Nanobody swaps against an Aquirufa LytR/AlgR family response regulator

The surface covered by the nanobody, on a LytR/AlgR family response regulator transcription factor from Aquirufa, consisted of a strand, its neighbouring loops and a helical face carrying lysines. All structures and binding effects here were predicted by a model, and none is an experimental finding.

Target sequence: MTVTIRKEQSCTLVIGDQTICIKDILRIEGEGNYSKFHMQDGSKIISCRTLKYFEPYLLERGFIRPSKSAIVNMNAIQAIDFNIHKSIRLVNQHQVTISRRQIKPLKDLFKAAAQQS

Starting nanobody: EVQLVESGGGLVQPGGSLRLSCAASGFTIDDYEMAWFRQAPGKEREGVSGINELFGNTYYADSVKGRFTISSDNAKNTVYLQMNSLRPEDTAVYYCARGDEVFRGFPGPTDMDYWGKGTLVTVSS

The two are predicted to dock like this:
């Protein structure tokens, strides 16, 4: 499985022979040495790279890393519970757990971003 | 324990203004969805306005847009509803509510986990 990352102004990724637009990604799930991209249209794309490989590019482009097993598109977030369930609910109703270490950094990130808008 | 205490209700003439306050205790409001709902006699409880700092969002029911303004003061742990250009149809018991999930959109009453006792607003001559 061949993966090429293209850092272009169009904000796309090349995974194997596919070029995808990062705005169409809901979340990326880490599975051992692989990453599973969950797309807005319901399709899934598997990469032989780990989440760590994609993280530097995506975190600069509107994505967050709420745990070791997930990268999430901020634009795909419908609701967040930092208080009781410590989870993110996406527009497709999927829930992603937030690790304890990520609670404060993410809370600060969202509040800072909200002040800029 | 979580408590929400509304105040500022009363009798006001049409076209008048009132400011409702919701003093919260047992939690900090800046981490939660905070909202105002209202219930008129014989009607279902309906959403009026909501605010959260996580997404930086405020929401208003169509019937109150341009007349009502929600705001918060984190230092006082208090949410406000400024109600201007009041009409007889605004007569209701107004409730403050908290939701543990913070939404990008307008939350409904089933999304709230704590409610105040309400404050009566009457708009009549």
């Amino acid at each position: 499985m061949t993966v090429t990352i293209r850092k272009e102004q169009s904000c796309t990724l090349v995974i194997g022979d596919q070029t995808i637009c990062i705005k169409d990604i809901l979340r990326i799930e880490g599975e051992g040495n692989y990453s599973k991209f969950h797309m807005q249209d319901g399709s899934k794309i598997i990469s032989c790279r780990t989440l760590k490989y994609f993280e530097p590019y995506l975190l600069e482009r509107g994505f967050i890393r709420p745990s070791k097993s997930a990268i999430v598109n901020m634009n795909a977030i419908q609701a967040i519970d930092f208080n009781i369930h410590k989870s993110i609910r996406l527009v497709n109703q999927h829930q992603v757990t937030i690790s304890r270490r990520q609670i404060k950094p993410l809370k600060d990130l969202f509040k800072a971003a909200a002040q800029q808008s | 324990e979580v408590q929400l205490v509304e105040s500022g209700g009363g009798l006001v003439q049409p076209g008048g203004s009132l400011r409702l306050s919701c003093a919260a205790s047992g939690f900090t409001i800046d981490d939660y969805e905070m909202a105002w709902f209202r219930q008129a006699p014989g009607k279902e409880r309906e959403g009026v306005s909501g605010i959260n700092e996580l997404f930086g969002n405020t929401y208003y029911a169509d019937s109150v847009k341009g007349r009502f303004t929600i705001s918060s003061d984190n230092a006082k742990n208090t949410v406000y509803l400024q109600m201007n250009s009041l009409r007889p149809e605004d007569t209701a018991v107004y409730y403050c509510a908290r939701g543990d999930e913070v939404f990008r959109g307008f939350p409904g009453p089933t999304d709230m986990d704590y409610w105040g006792k309400g404050t009566l607003v009457t708009v009549s001559s």

Residues were numbered sequentially along each chain, without an antibody numbering scheme. At the start, the binder's CDR3 ran along the target's Q78 to D81, CDR2 met a hydrophobic patch around F110, and CDR1 faced N83, K107 and K111. A script chose the swaps, and each candidate was built from and compared with the parent, the best design up to that point.

Candidate 1. E53M, in CDR2, rendered the binder less sticky toward the target in the model. Glutamate had only grazed the target's K111 and A114, and methionine did likewise while also brushing F110. The binder's L54 shifted from target I80 to K111. These small changes did not clearly explain the decline.

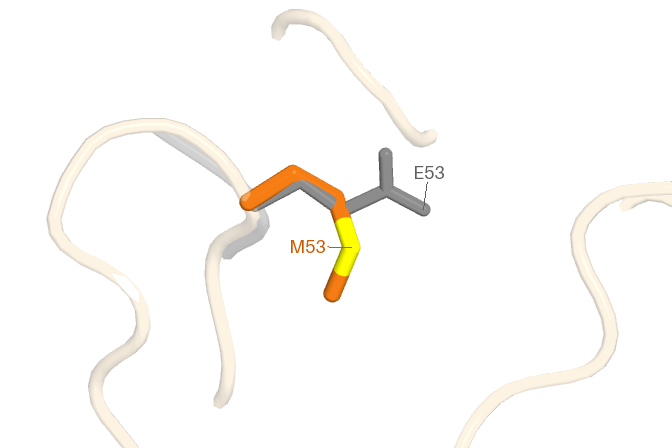
Close-up of E53M, with the old side chain gray and the new one orange; target residues, blue in these views, are too distant to be drawn here. Each close-up shows one of several predicted models, with close polar atoms joined by dashes; the description keeps to bonds found in a majority of the models.

Candidate 2. One change was made in CDR3, F103P, and the predicted outcome was a steep decline in binding. Phenylalanine had rested against the target's A79, but with proline no reliable binding pose emerged. Proline restricts the backbone and lacks an amide hydrogen, so it may have distorted the stretch where its neighbours V102 and R104 hydrogen-bonded to the target's main chain.

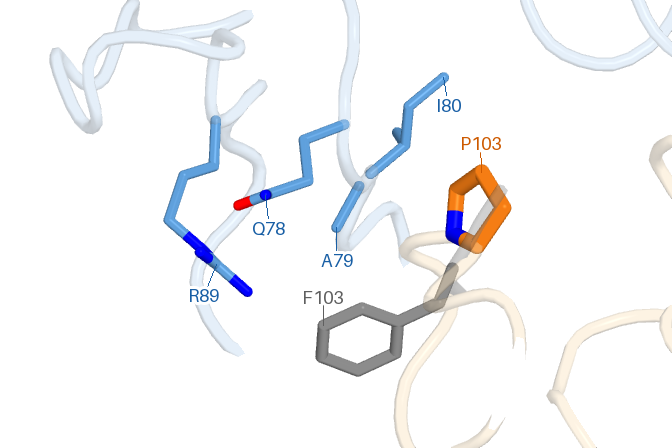
F103P laid onto the parent's pose, with target Q78, A79, I80 and R89.

Candidate 3. What F103Y did to predicted binding was weaken it. Tyrosine lay against the target's A79 just as phenylalanine had, so the contacts offered no explanation. The added hydroxyl may have been unwelcome beside a nonpolar methyl group.

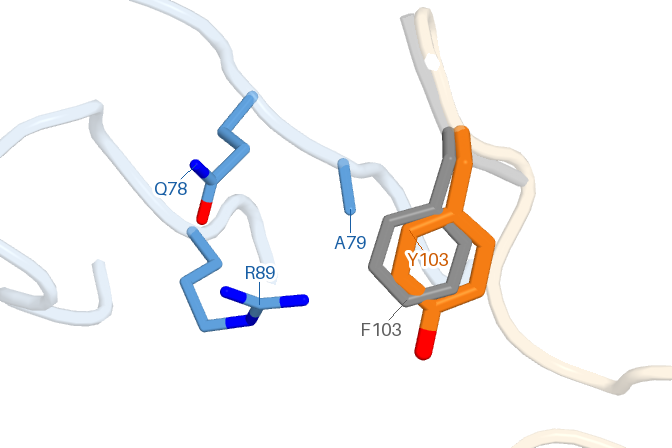
F103Y with target Q78, A79 and R89.

Candidate 4. When D31N, L54V and V102T were introduced together, modelled binding weakened sharply. In the parent, D31 had formed salt bridges with the target's K107 and K111, L54 had leaned on I80, F82 and F110, and V102 had paired backbones with I80. The candidate could not be placed with confidence. Lost charge, a shorter hydrophobe or added polarity could each have contributed.

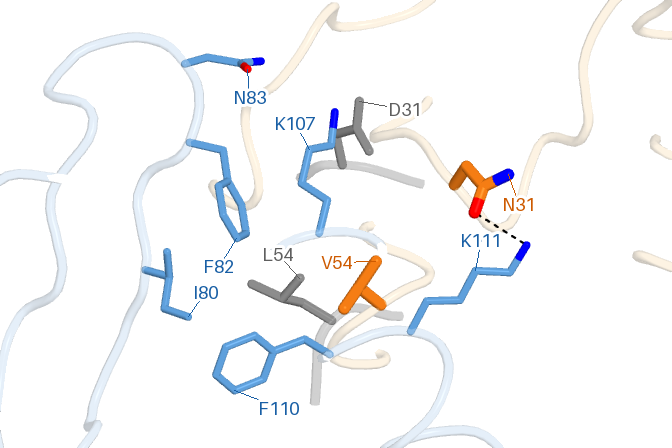
L54V and D31N with target I80, F82, N83, K107, F110 and K111.

Candidate 5. E53Y, at the edge of the binding region, was predicted to favor binding, and the candidate became the parent. Tyrosine only skimmed the target's F110, K111 and A114, while the binder's L54 traded target I80 for K111. Methionine had produced the same pattern with the opposite result, so the contacts did not account for the gain.

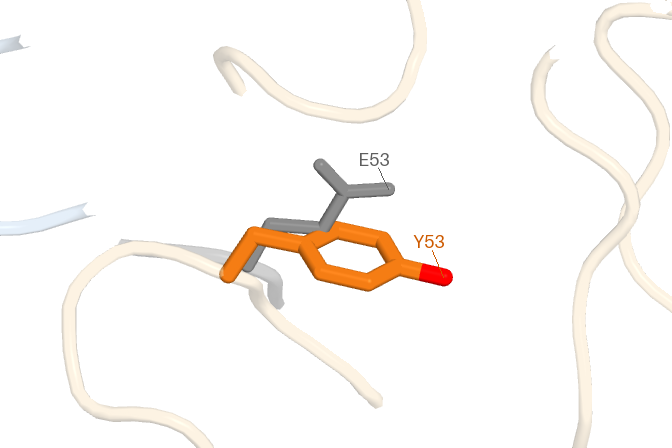
E53Y, with no target residue near enough to be drawn.

Candidate 6. Y32S, L54R and F103S together made the binder far less sticky in the prediction. The original side chains had covered the target's N83, the F82/F110/K111 patch and A79, respectively, and no dependable pose survived their replacement. Serines offer little packing surface, and arginine brought positive charge toward a hydrophobic patch bordered by lysines, but the effects could not be separated.

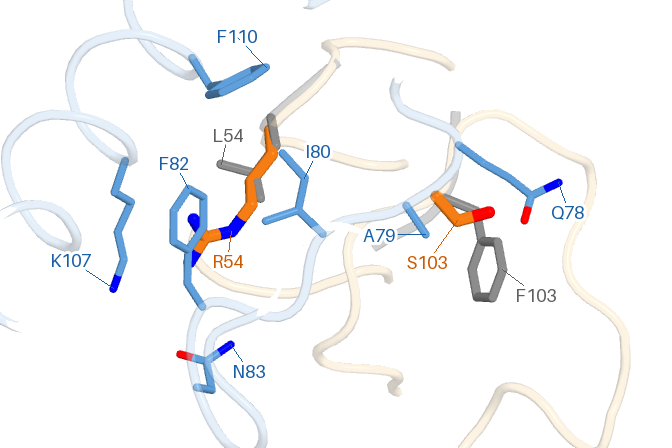
L54R and F103S laid onto the parent's pose, with target residues including A79, F82, K107 and F110.

Candidate 7. The binder received L54I in CDR2, and the computed outcome was an improvement, which was carried forward. Isoleucine touched the same target residues as leucine: F82, F110 and K111. With the partners unchanged, its branching closer to the backbone may simply have fitted the patch better.

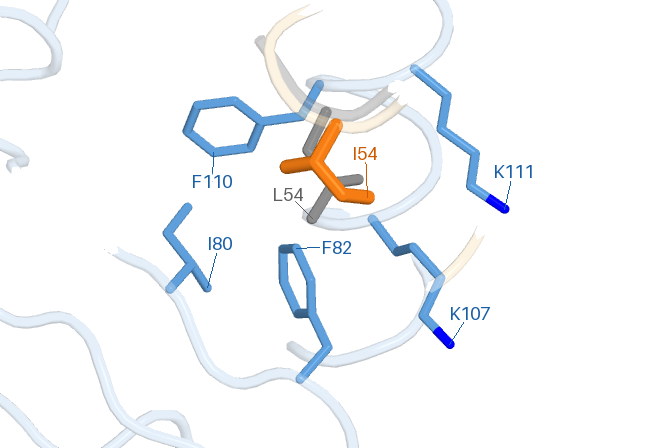
L54I with target I80, F82, K107, F110 and K111.

Candidate 8. The effect of Y32E, in CDR1, was to weaken predicted binding. Tyrosine had lain against the target's N83, whereas glutamate hydrogen-bonded to it, and the backbone hydrogen bond between binder D31 and N83 disappeared. The new polar contact apparently did not repay the loss of that bond and the ring's packing.

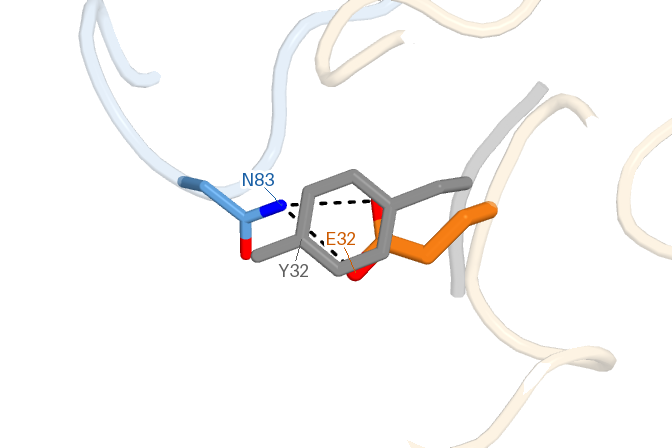
Y32E with target N83.

Candidate 9. With D30T, G56I and F103V introduced, binding was expected to weaken. T30 reduced a salt bridge with the target's K111 to a hydrogen bond. I56 reached target A114 and S117, where glycine had only grazed A114, and V103 stayed on A79. The binder's F55 also moved off target F110 and onto A79. The added packing did not appear to offset the losses, though no swap could be blamed alone.

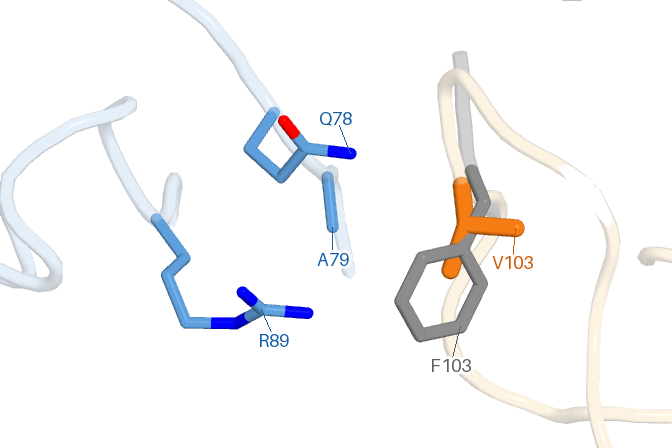
F103V with target Q78, A79 and R89.

Candidate 10. D31F, within CDR1, strongly disfavored binding in the model. Phenylalanine kept the backbone hydrogen bond to the target's N83 and the packing on K107, but lost the salt bridges to K107 and K111. The binder's I54 and F55 also let go of target K111 and F110, respectively. New CDR3 contacts with target N83 and D81 did not compensate, suggesting that the lysines needed a negative partner here.

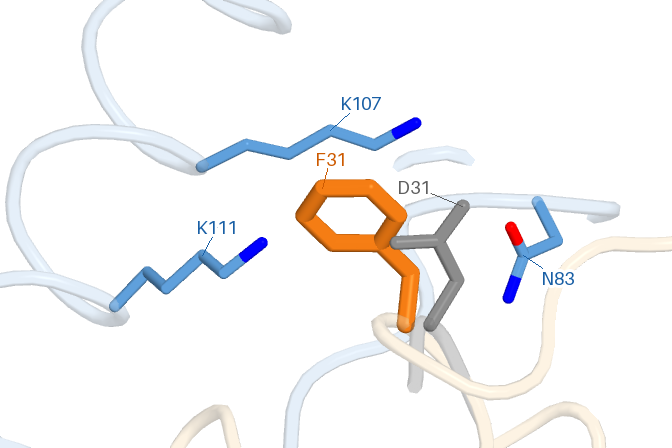
D31F with target N83, K107 and K111.

Candidate 11. F55M, in CDR2, left the binder less sticky by prediction. The ring had nestled against the target's I77, I80 and F110, whereas methionine merely brushed I77 and A114. Binder D100 gained a backbone hydrogen bond to target N83, and V102 gained packing on I80, but a flexible chain seemed a poor substitute for a broad aromatic face.

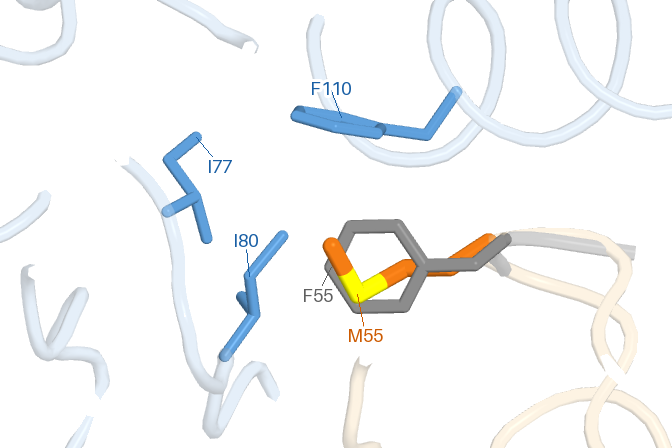
F55M with target I77, I80 and F110.

Candidate 12. The changes were D31S, Y32I and R104L, and the predicted outcome was a large decline. No trustworthy pose was found. The swaps removed the charge facing the target's lysines, the ring on N83, and the arginine that had hydrogen-bonded to the backbone of M74 and I77. Their individual costs remained unknown.

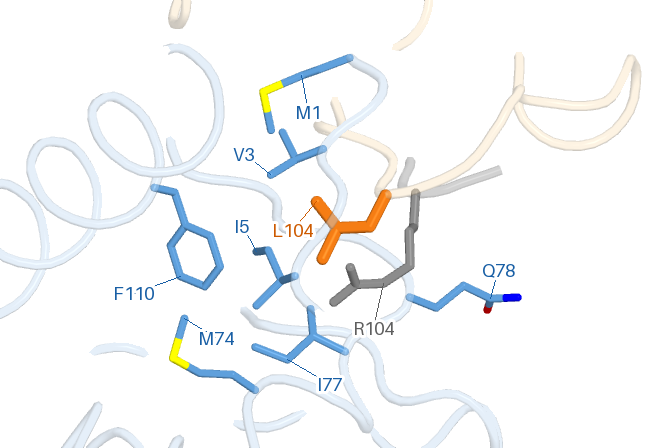
R104L with target residues including M74, I77, Q78 and F110.

Candidate 13. What Y53E, G105Y and D111E jointly did to modelled binding was strengthen it, and all three passed into the parent. Position 53 returned to glutamate, still at the fringe. In CDR3, neither G105 nor D111 had held a steady contact. Now Y105 lay on the target's Q78 and hydrogen-bonded to R89, while the longer E111 formed a salt bridge with R89. Binder E101 and V102 added packing on target I80, and R104 on Q78. The CDR3 contacts were a plausible source of the gain, but no swap was tested alone on this parent.

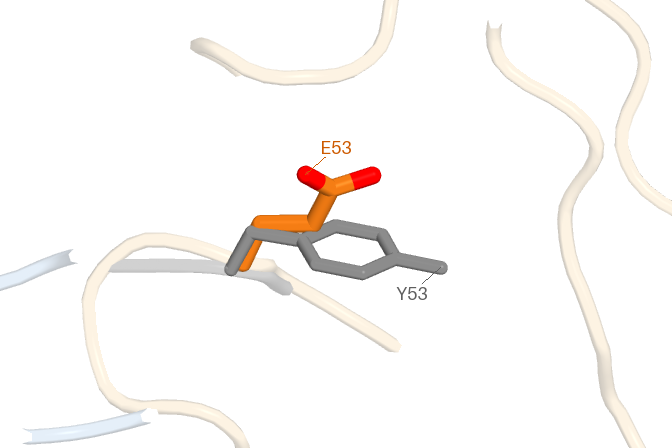
Y53E, with no target residue within drawing range.

Candidate 14. Once R104F was introduced into CDR3, predicted binding weakened. Phenylalanine kept the main-chain pairing with the target's Q78 and pressed on I77 and Q78, but could not reproduce arginine's hydrogen bonds to the backbone of M74 and I77. Binder F55 lost target I77, while I54 gained a backbone bond to K111 and V102 reached F82. The site appeared to prefer a hydrogen-bond donor to more hydrophobic bulk.

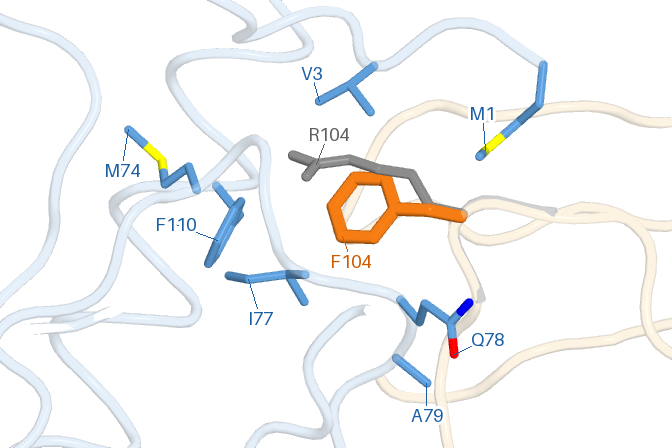
R104F with target residues including M74, I77, Q78 and F110.

Candidate 15. G99S, E101P and F103M, all in CDR3, heavily disfavored computed binding. G99 had made no steady contact, E101 had lain along the target's A79 to D81 and paired with R89, and F103 had covered A79. The new pose was too uncertain to interpret. Proline removed a charge and may have bent the loop, although the other swaps could also have mattered.

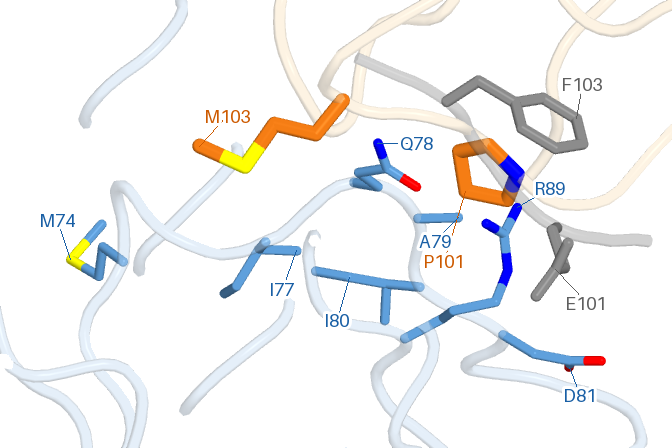
E101P and F103M laid onto the parent's pose, with target residues including A79, I80, D81 and R89.

Candidate 16. E53D rendered the binder about as sticky as before in the model, and the parent was kept. Aspartate, like glutamate, only grazed the target's K111 and A114. Shortening this peripheral side chain while keeping its charge seemed to matter little.

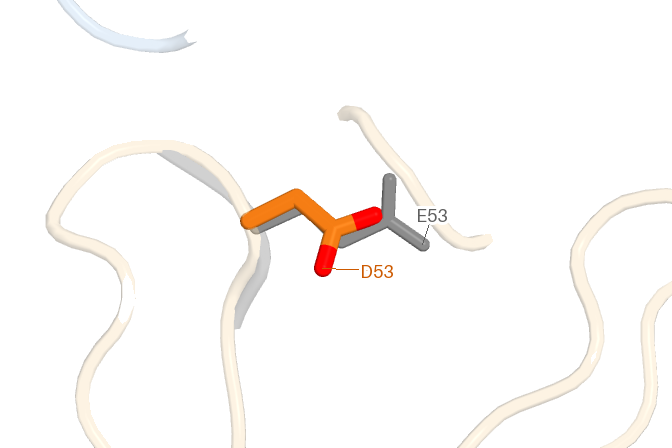
E53D, with no target residue close enough to show.

Candidate 17. The swap E101M was made, and the predicted outcome was a sharp decline. Methionine preserved the packing along the target's A79, I80 and D81 but lost the salt bridge to R89. Since nothing else changed in the contacts, the negative charge was probably what mattered.

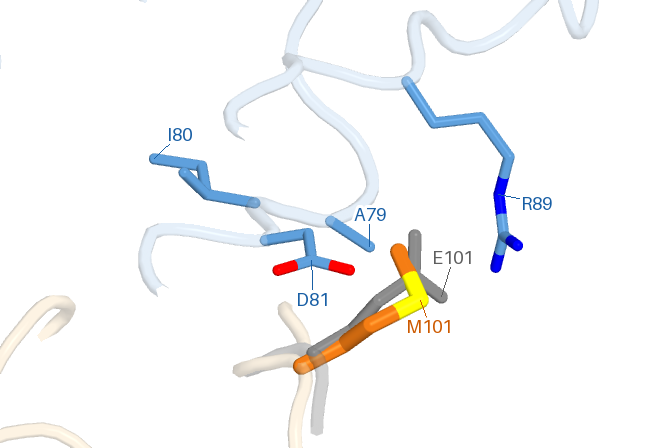
E101M with target A79, I80, D81 and R89.

Candidate 18. What F103L did to predicted binding was leave it about as it was, so the parent stayed. Leucine only brushed the target's Q78, A79 and R89, where phenylalanine had sat against A79, and binder E111 lost its salt bridge to R89. The contacts did not explain why these losses were tolerated, but a ring appeared not to be essential.

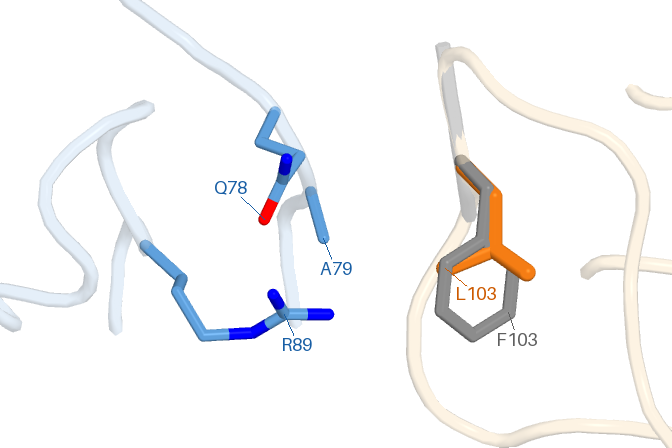
F103L with target Q78, A79 and R89.

The best design overall was candidate 13, which differed from the start by L54I, G105Y and D111E. Its predicted binding was far better than the start's, and its interface was modelled with confidence.

Final nanobody: EVQLVESGGGLVQPGGSLRLSCAASGFTIDDYEMAWFRQAPGKEREGVSGINEIFGNTYYADSVKGRFTISSDNAKNTVYLQMNSLRPEDTAVYYCARGDEVFRYFPGPTEMDYWGKGTLVTVSS

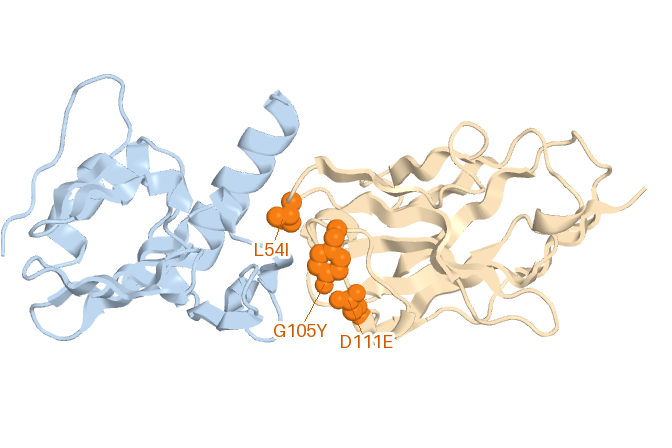
The whole final complex, with the target pale blue, the binder pale orange and the side chains that differ from the start as orange spheres.

Against this target, the predictions favored acidic binder residues facing its positive charges: D31 at K107 and K111, E101 at R89, and, on less direct evidence, D30 at K111 and E111 at R89. The hydrophobic patch around target F110 was best served by isoleucine at binder position 54 and phenylalanine at 55. The predictions also favored Y32 against target N83, R104 donating hydrogen bonds to the target's backbone, and a CDR3 main chain paired with Q78 and I80, with Y105 a likely aid. Position 103 accepted phenylalanine or leucine, while position 53 followed no clear rule. The changes to avoid were proline or tyrosine at 103, glutamate at 32, methionine at 53 or 55, and hydrophobic replacements for D31, E101 or R104.